The target is an SMc04008-like domain-containing protein from Pseudomonadota.

Target sequence: MTNSVPAPPMDVDIPDEVAAQAFRRLVRHLRHRHDAENIDLMGLAGFCRNCLADWVQEAGGAEDRDAARRLIYGMDFATWKSRYQGEASEEQLARMKESVAKNADHP

Starting nanobody, numbered sequentially along its chain: EVQLVESGGGLVQPGRSLTLSCAASGFSTENDFMGWYRQAPGKQRELVAAIYRNFTYHADSVKGRFTISRDNAKNSIYLQMNSLRPEDTALYYCAAEPGPLNSPIYWGQGTQVTVSS

The predicted pose of the binder on its target:
């Protein structure tokens, strides 16, 4: 049986300067919290630091993927990964797969 | 129409290397779960390594010796197997789980790896 609670509007009405400052705060927070690995962020919410980098590039903020990632990580991604990102567990991969499936545009 | 074709198995001496290949068709390997499983005689099939996007998993028994990788241009995944041991003797399967959670797992036919003196 269907849930009748209305979904929130998808439009986001935050003024540009406020959104920019909040986004920079988010990026700084994620740099500080390197203990929150990308695999776990993916499993929880279906996006991670690399997704933020992709969105920056899509908005025209970087010439290529590596440049966008340097904006988000504050360093080259390969270096960040080697320092902070461990091997995934089987459980983490399964959780990420389930979470990412929820990102799909509808059918 | 999903097809997985493995290759690269064989008989090798302990300490040597092999590379397994799995060519996929009917879906893109970039955004779907893929992995290598193995089954030794009398044993259950076990996951050896898996890849999804930029994330990889390797079982503890092979960590440091085996490396899964993907080539998007060839729509293929690989298993580099170094420092092979007799315990690695098994039928190795490429597997894919394209689509939503609980979708059917597709299996290749398997390629035999035998490590023996």
């Amino acid at each position: 049986m269907t849930n009748s609670v209305p979904a929130p509007p998808m439009d986001v009405d935050i003024p540009d300067e406020v959104a920019a400052q909040a986004f920079r705060r988010l990026v700084r927070h994620l740099r500080h919290r390197h203990d929150a690995e990308n695999i776990d962020l993916m499993g929880l919410a279906g996006f991670c630091r690399n997704c933020l980098a992709d969105w920056v590039q899509e908005a025209g903020g970087a010439e290529d993927r590596d440049a966008a990632r340097r904006l988000i990580y504050g360093m080259d991604f390969a270096t960040w990964k080697s320092r902070y990102q461990g091997e995934a567990s089987e459980e983490q991969l399964a959780r990420m797969k389930e979470s990412v499936a929820k990102n799909a545009d509808h059918p | 129409e999903v097809q997985l074709v493995e290759s690269g198995g064989g008989l090798v001496q302990p300490g040597r290397s092999l590379t397994l290949s799995c060519a996929a068709s009917g879906f893109s390997t970039e955004n779907d779960f893929m992995g290598w499983y193995r089954q030794a005689p009398g044993k259950q099939r076990e996951l050896v390594a898996a890849i999804y996007r930029n994330f990889t998993y390797h079982a503890d028994s092979v960590k440091g010796r085996f490396t899964i990788s993907r080539d998007n241009a060839k729509n293929s995944i690989y298993l580099q197997m170094n420092s092979l041991r007799p315990e690695d003797t098994a039928l190795y399967y490429c597997a894919a789980e394209p689509g939503p959670l609980n979708s059917p797992i597709y299996w290749g036919q398997g390629t035999q790896v035998t490590v023996s003196s």

All structures and binding effects described here are computed, and experiments would be needed to confirm them.

The first step, H58Y in CDR2 with I105T in CDR3, is predicted to be deleterious. Binder H58 hydrogen-bonds to target E87 through both backbone and side chain, whereas I105 has no stable contact. The variant cannot be placed reliably, so disruption at E87 is only a likely explanation. The starting design remains the parent.

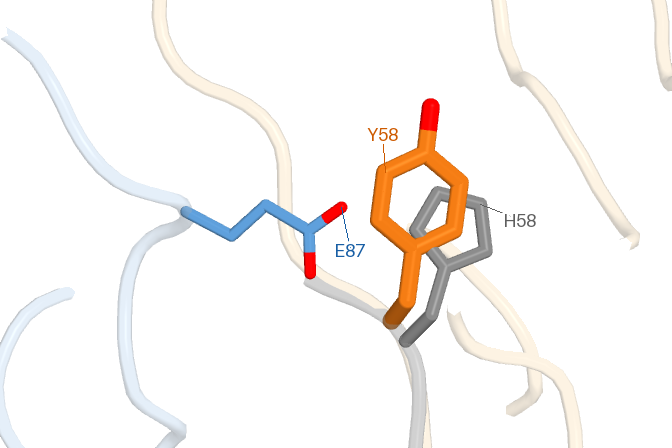
H58Y beside target E87, with the old side chain gray, the new one orange and target residues blue. Here and below, any dashes link polar atoms that lie close in one sampled model; the discussion ignores those that don't recur across predictions.

With Y52D and F55T in CDR2, computed binding goes down sharply. Both parent rings rest against target M96, and F55 also meets target N38, I39 and M42. The variant's binding mode is uncertain, but small polar side chains would probably cover this largely hydrophobic surface poorly.

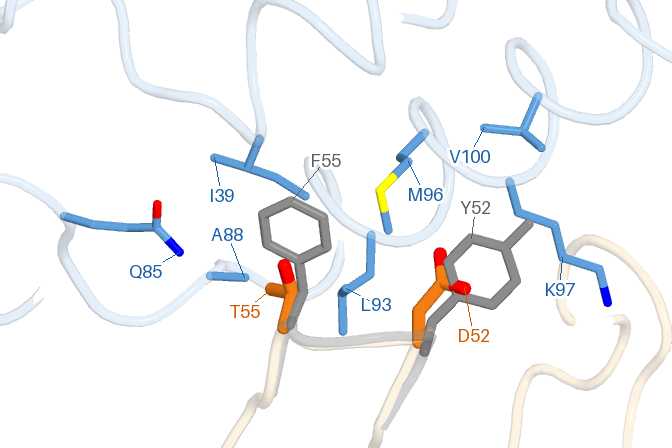
F55T and Y52D laid onto the parent's pose, near target I39, L93 and M96.

Pairing F55L with T56R lowers predicted affinity. Leucine is hydrophobic but lacks the ring that lies against target I39 and M42, and arginine adds bulk where binder T56 forms a backbone hydrogen bond with target A88. Without a dependable model, either could be responsible.

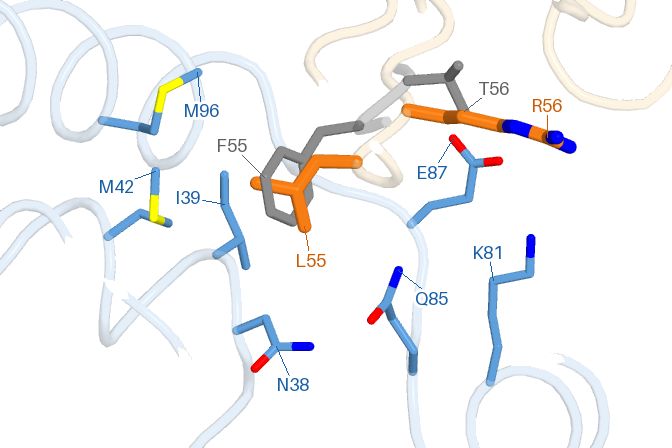
F55L and T56R near target I39, M42, E87 and M96.

The combination Y52H, F55Q, E97Y and L101G gives a large predicted loss. It makes the binder residues over target M96 more polar, removes the charge that pairs with target K97, and deletes the side chain that meets target E98. The complex is too uncertain to separate these effects.

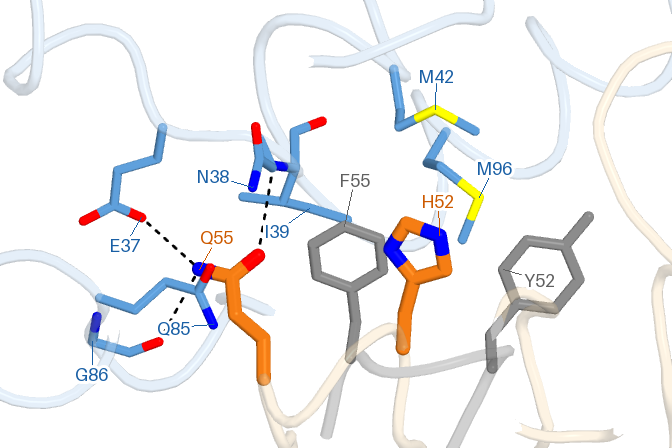
F55Q and Y52H near target N38, I39, M42 and M96.

For F33N, T56S, Y57P and G99A, the predicted effect is strongly negative. In the parent, CDR1 residue F33 lies against target L93 and K97, and Y57 covers target S89, E90 and L93. Both rings are lost, and proline may distort the CDR2 backbone beside target E87 and A88, although no reliable structure confirms this.

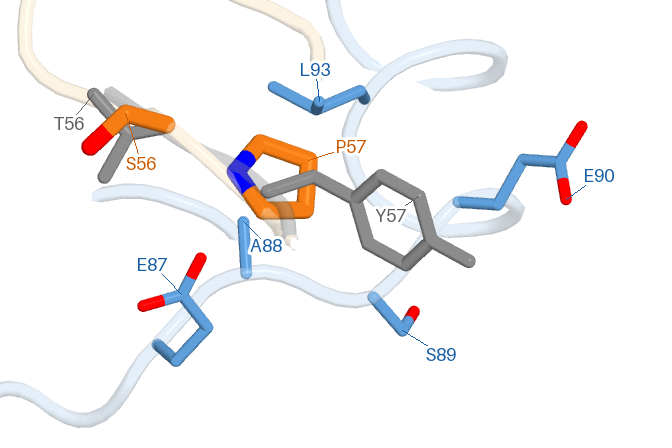
Y57P and T56S laid onto the parent's pose, along target E87 to E90 and L93.

Introducing G99V and P100I into CDR3 yields a large predicted gain. Neither original residue holds a contact, but binder V99 now rests against target V100, while binder I100 has no lasting partner. Binder F33 gains target M96 and V100, Y57 gains target A88, and framework L47 loses target E90. Added hydrophobic contact with the target helix is a plausible cause, though replacing glycine and proline may also reshape the loop. This variant becomes the parent.

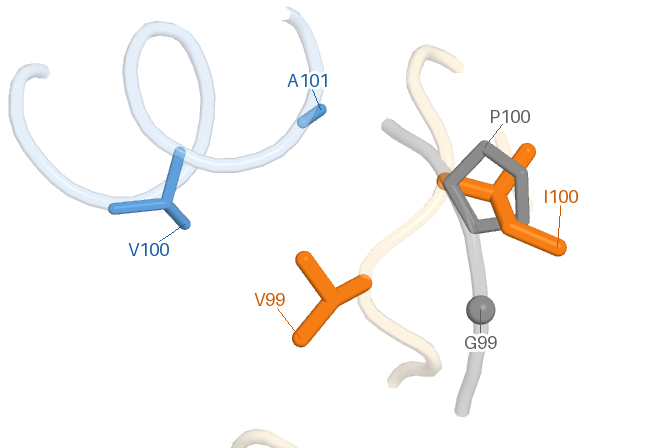
G99V and P100I near target V100 and A101, with the old binder laid onto the new pose.

The CDR2 substitutions Y52L and N54D are predicted to be beneficial. Binder N54 lies against target F77 and makes a backbone hydrogen bond to target K81, whereas D54 forms salt bridges with target R65 and R69. Binder residue 52 keeps target M96 and trades target V100 for K97. Charge pairing with the arginines probably helps, though it is not tested alone. Both substitutions are carried forward.

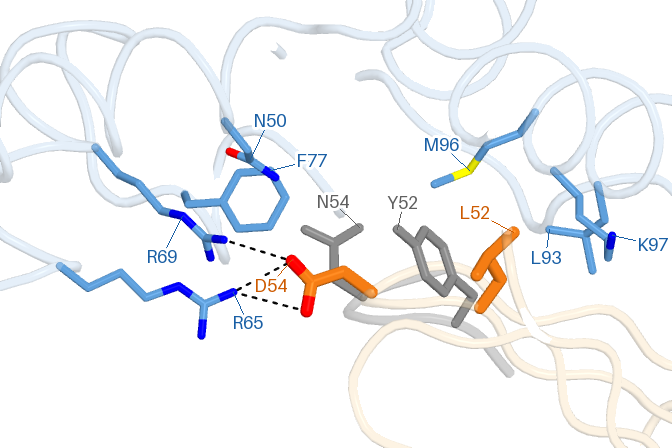
N54D and Y52L near target R65, R69, F77, M96 and K97.

Predicted affinity is much lower with F55N and Y57R. Binder N55 retains target I39 but loses N38, M42 and M96. Binder R57 keeps the tyrosine's partners and adds a hydrogen bond to the backbone of target A88, while F33 and L47 lose target L93 and E90, respectively. The shrunken contact at position 55 looks the likelier cause, but the arginine may contribute.

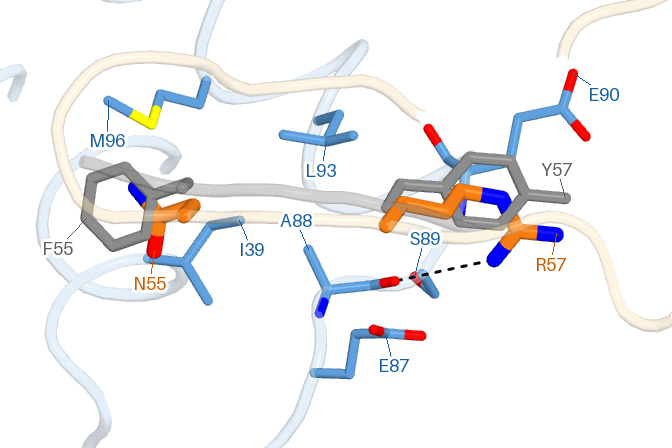
Y57R and F55N near target I39, A88, E90 and L93.

A step combining Y57D, E97F, I100L and S103D is predicted to be strongly deleterious. Aspartate at binder position 57 would replace a ring with a negative charge close to target E90. The other three positions lie near target K97 in the parent. Repulsion and lost packing are plausible, but the variant has no trustworthy placement.

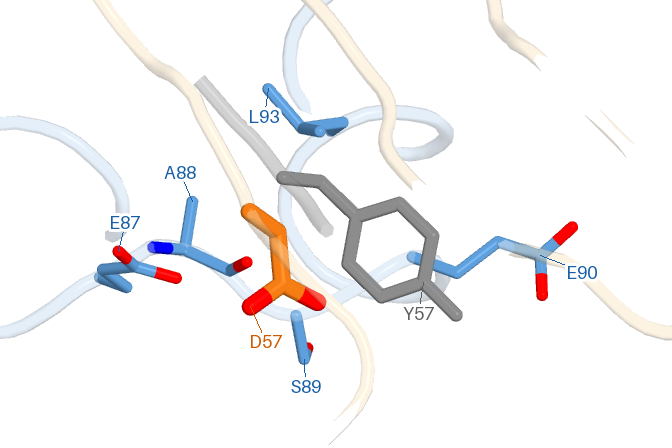
Y57D near target E87, S89, E90 and L93.

With D54Q, F55L, Y57K and V99Q, computed binding falls steeply. The binder loses the charge that pairs with target R65 and R69 as well as two CDR2 rings, and it puts a polar group where valine meets target V100 and A101. No clear binding mode emerges to show which matters most.

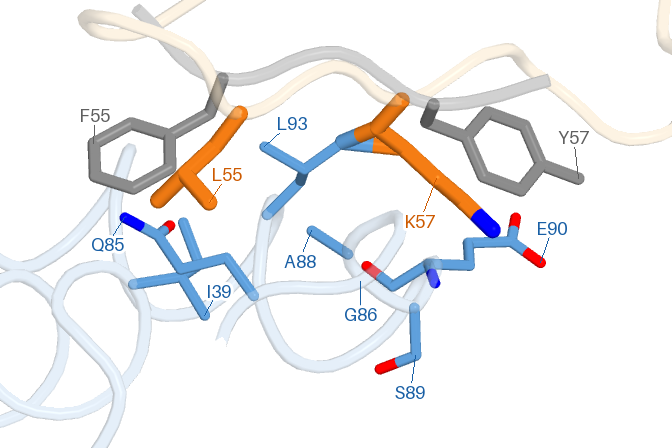
F55L and Y57K near target I39, S89, E90 and L93.

The CDR3 pair I100V and L101F has a negative predicted effect. Binder L101 sits against target A101, which F101 only grazes, and binder position 100 is peripheral with either side chain. The ring may fit this edge of the helix less well than leucine.

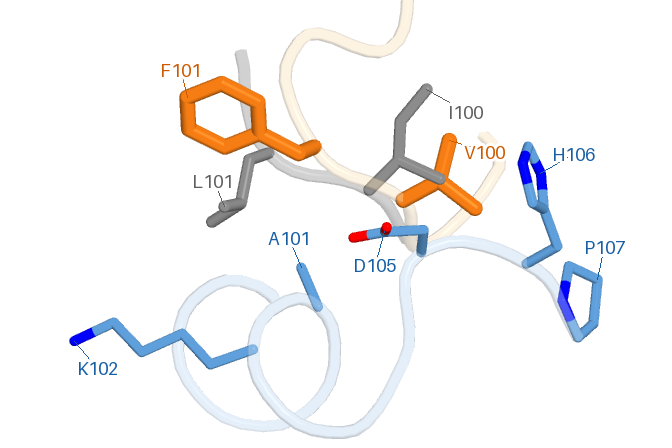
L101F and I100V near target A101, K102 and H106.

Substituting V99G and I100G brings a predicted loss. Binder V99 contacts target K97, V100 and A101, and I100 brushes the same helix, but neither glycine holds a contact. Binder F33 also loses target L93, while L101 gains target E98. This supports a role for a hydrophobic side chain at position 99, although added loop flexibility could also cost binding.

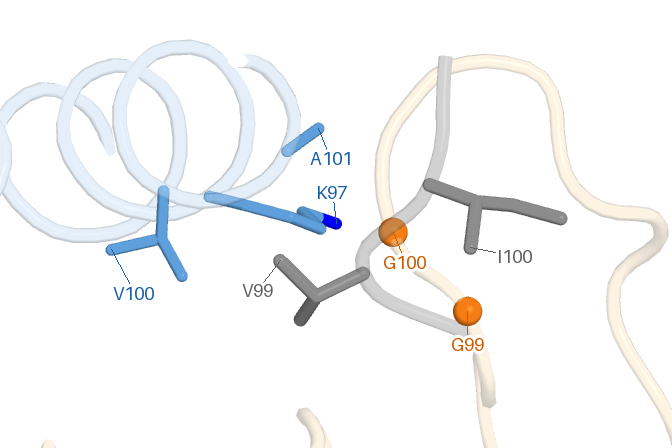
V99G and I100G opposite target K97, V100 and A101.

Together, S28T, L52F, R53L and P98K are predicted to be neutral. Binder F52 keeps target M96 and exchanges target K97 for V100. Binder position 53 gives up M96 for a glancing contact with target M42, and T28 and K98 have no stable partners. Elsewhere, binder Y57 gains a hydrogen bond to target E90, while L47 and L101 lose their contacts. These shifts may offset one another, and the parent is retained.

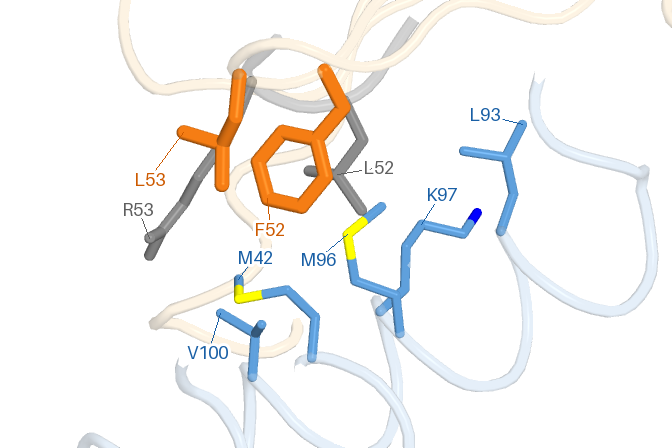
L52F and R53L near target M42, M96, K97 and V100.

Computed binding goes down with D54E and I100L. Binder E54 keeps the negative charge but exchanges the salt bridges with target R65 and R69 for a hydrogen bond to target N50. Binder position 100 stays marginal, now skimming target A104. The longer acid apparently presents its carboxylate less well to the arginines.

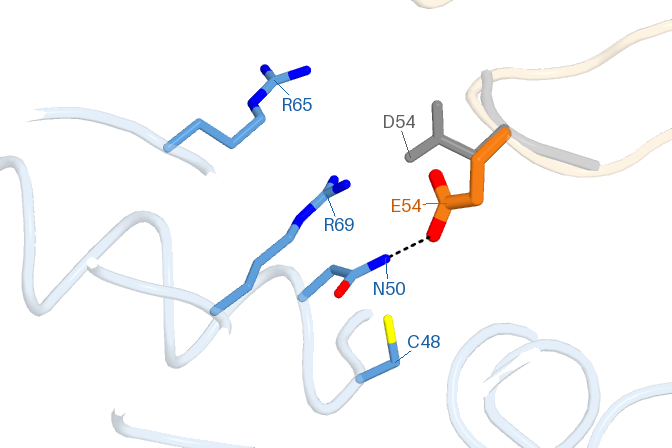
D54E among target C48, N50, R65 and R69.

A50W in CDR2 with S103W in CDR3 produces a large predicted loss. The parent's small side chains only just reach target L93 and K97, respectively. There may be too little room for tryptophan at one or both sites, though the modelled complex is too uncertain to show a clash.

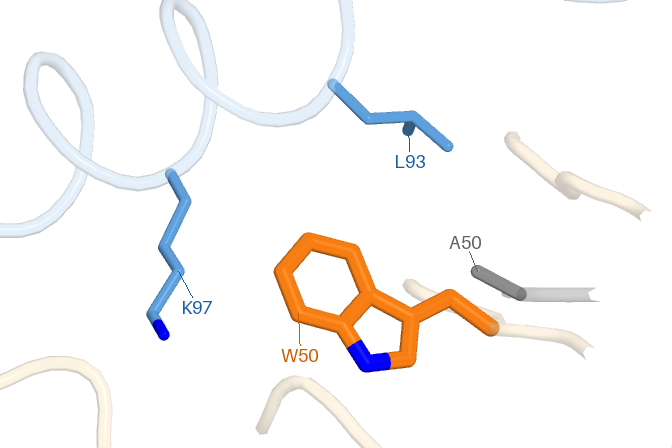
A50W near target L93 and K97.

Predicted affinity is lower with E97D and L101F. Binder D97 stays against target K97 and gains a salt bridge to it, but F101 loses leucine's contact with target A101, and binder F33 loses target L93. Both variants containing L101F fare worse, which casts suspicion on that substitution without isolating it.

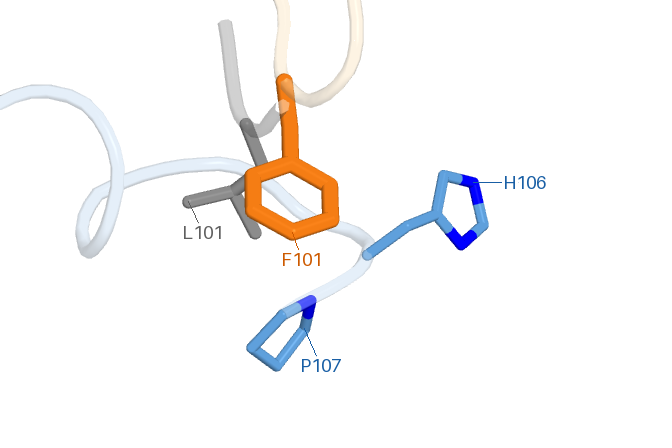
L101F near target H106 and P107, with the old binder laid onto the new pose.

For L52Y, P98R, V99I and L101P, the predicted effect is positive. Binder I99 keeps valine's contacts with target K97, V100 and A101 and extends to M96. Binder P101 retains target A101, Y52 keeps target M96 but not K97, and R98 has no stable partner. Elsewhere, binder F33 gains M96 as R53 and F55 lose it, D54 gains target F77, and Y57 hydrogen-bonds to target E90. Isoleucine may cover the helix more fully and proline may stiffen the loop, but their contributions cannot be separated. All four substitutions are kept.

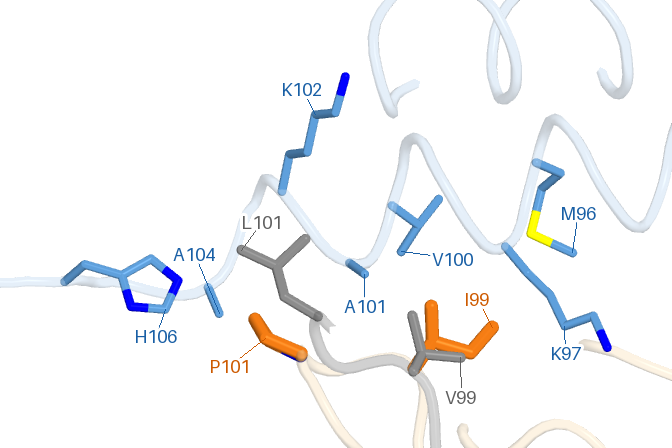
V99I and L101P along target M96, K97, V100 and A101.

This variant is the best of the series, with much higher predicted affinity than the start, from which it differs by N54D, P98R, G99I, P100I and L101P.

Final sequence: EVQLVESGGGLVQPGRSLTLSCAASGFSTENDFMGWYRQAPGKQRELVAAIYRDFTYHADSVKGRFTISRDNAKNSIYLQMNSLRPEDTALYYCAAERIIPNSPIYWGQGTQVTVSS

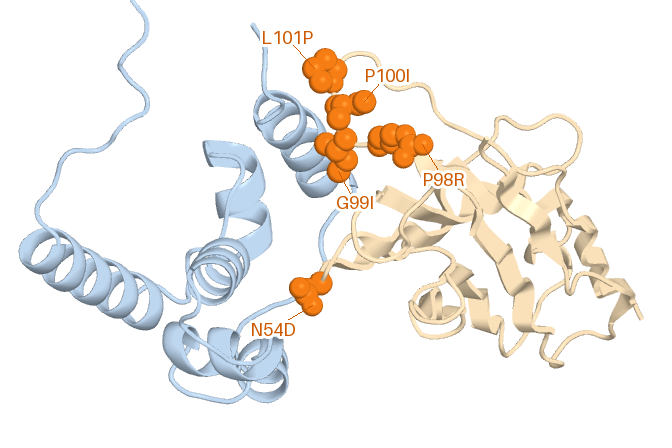
The final complex, with the target pale blue, the binder pale orange and side chains that differ from the start as orange spheres.

The predictions favor a binder that covers the target helix from L93 to A101 with hydrophobic side chains: an aromatic ring at binder position 33, a branched aliphatic residue at 99, and leucine or proline at 101. Binder position 52, over target M96, accommodates tyrosine, leucine or phenylalanine in the combinations tried.

The rest of CDR2 appears more demanding. The favored designs have aspartate at 54 facing target R69, phenylalanine at 55 against target N38, I39 and M42, and tyrosine at 57 across target S89, E90 and L93. Binder T56 and H58 hydrogen-bond to the target loop at E87 and A88, while binder E30 and E97 pair with target R65 and K97 in the final model.

Because every step changes several residues, the cautions are inferences. The predictions disfavor replacing the rings at binder positions 55 and 57, lengthening or neutralizing the acid at 54, placing glycine or glutamine at 99, and introducing bulky aromatics at 50, 101 or 103.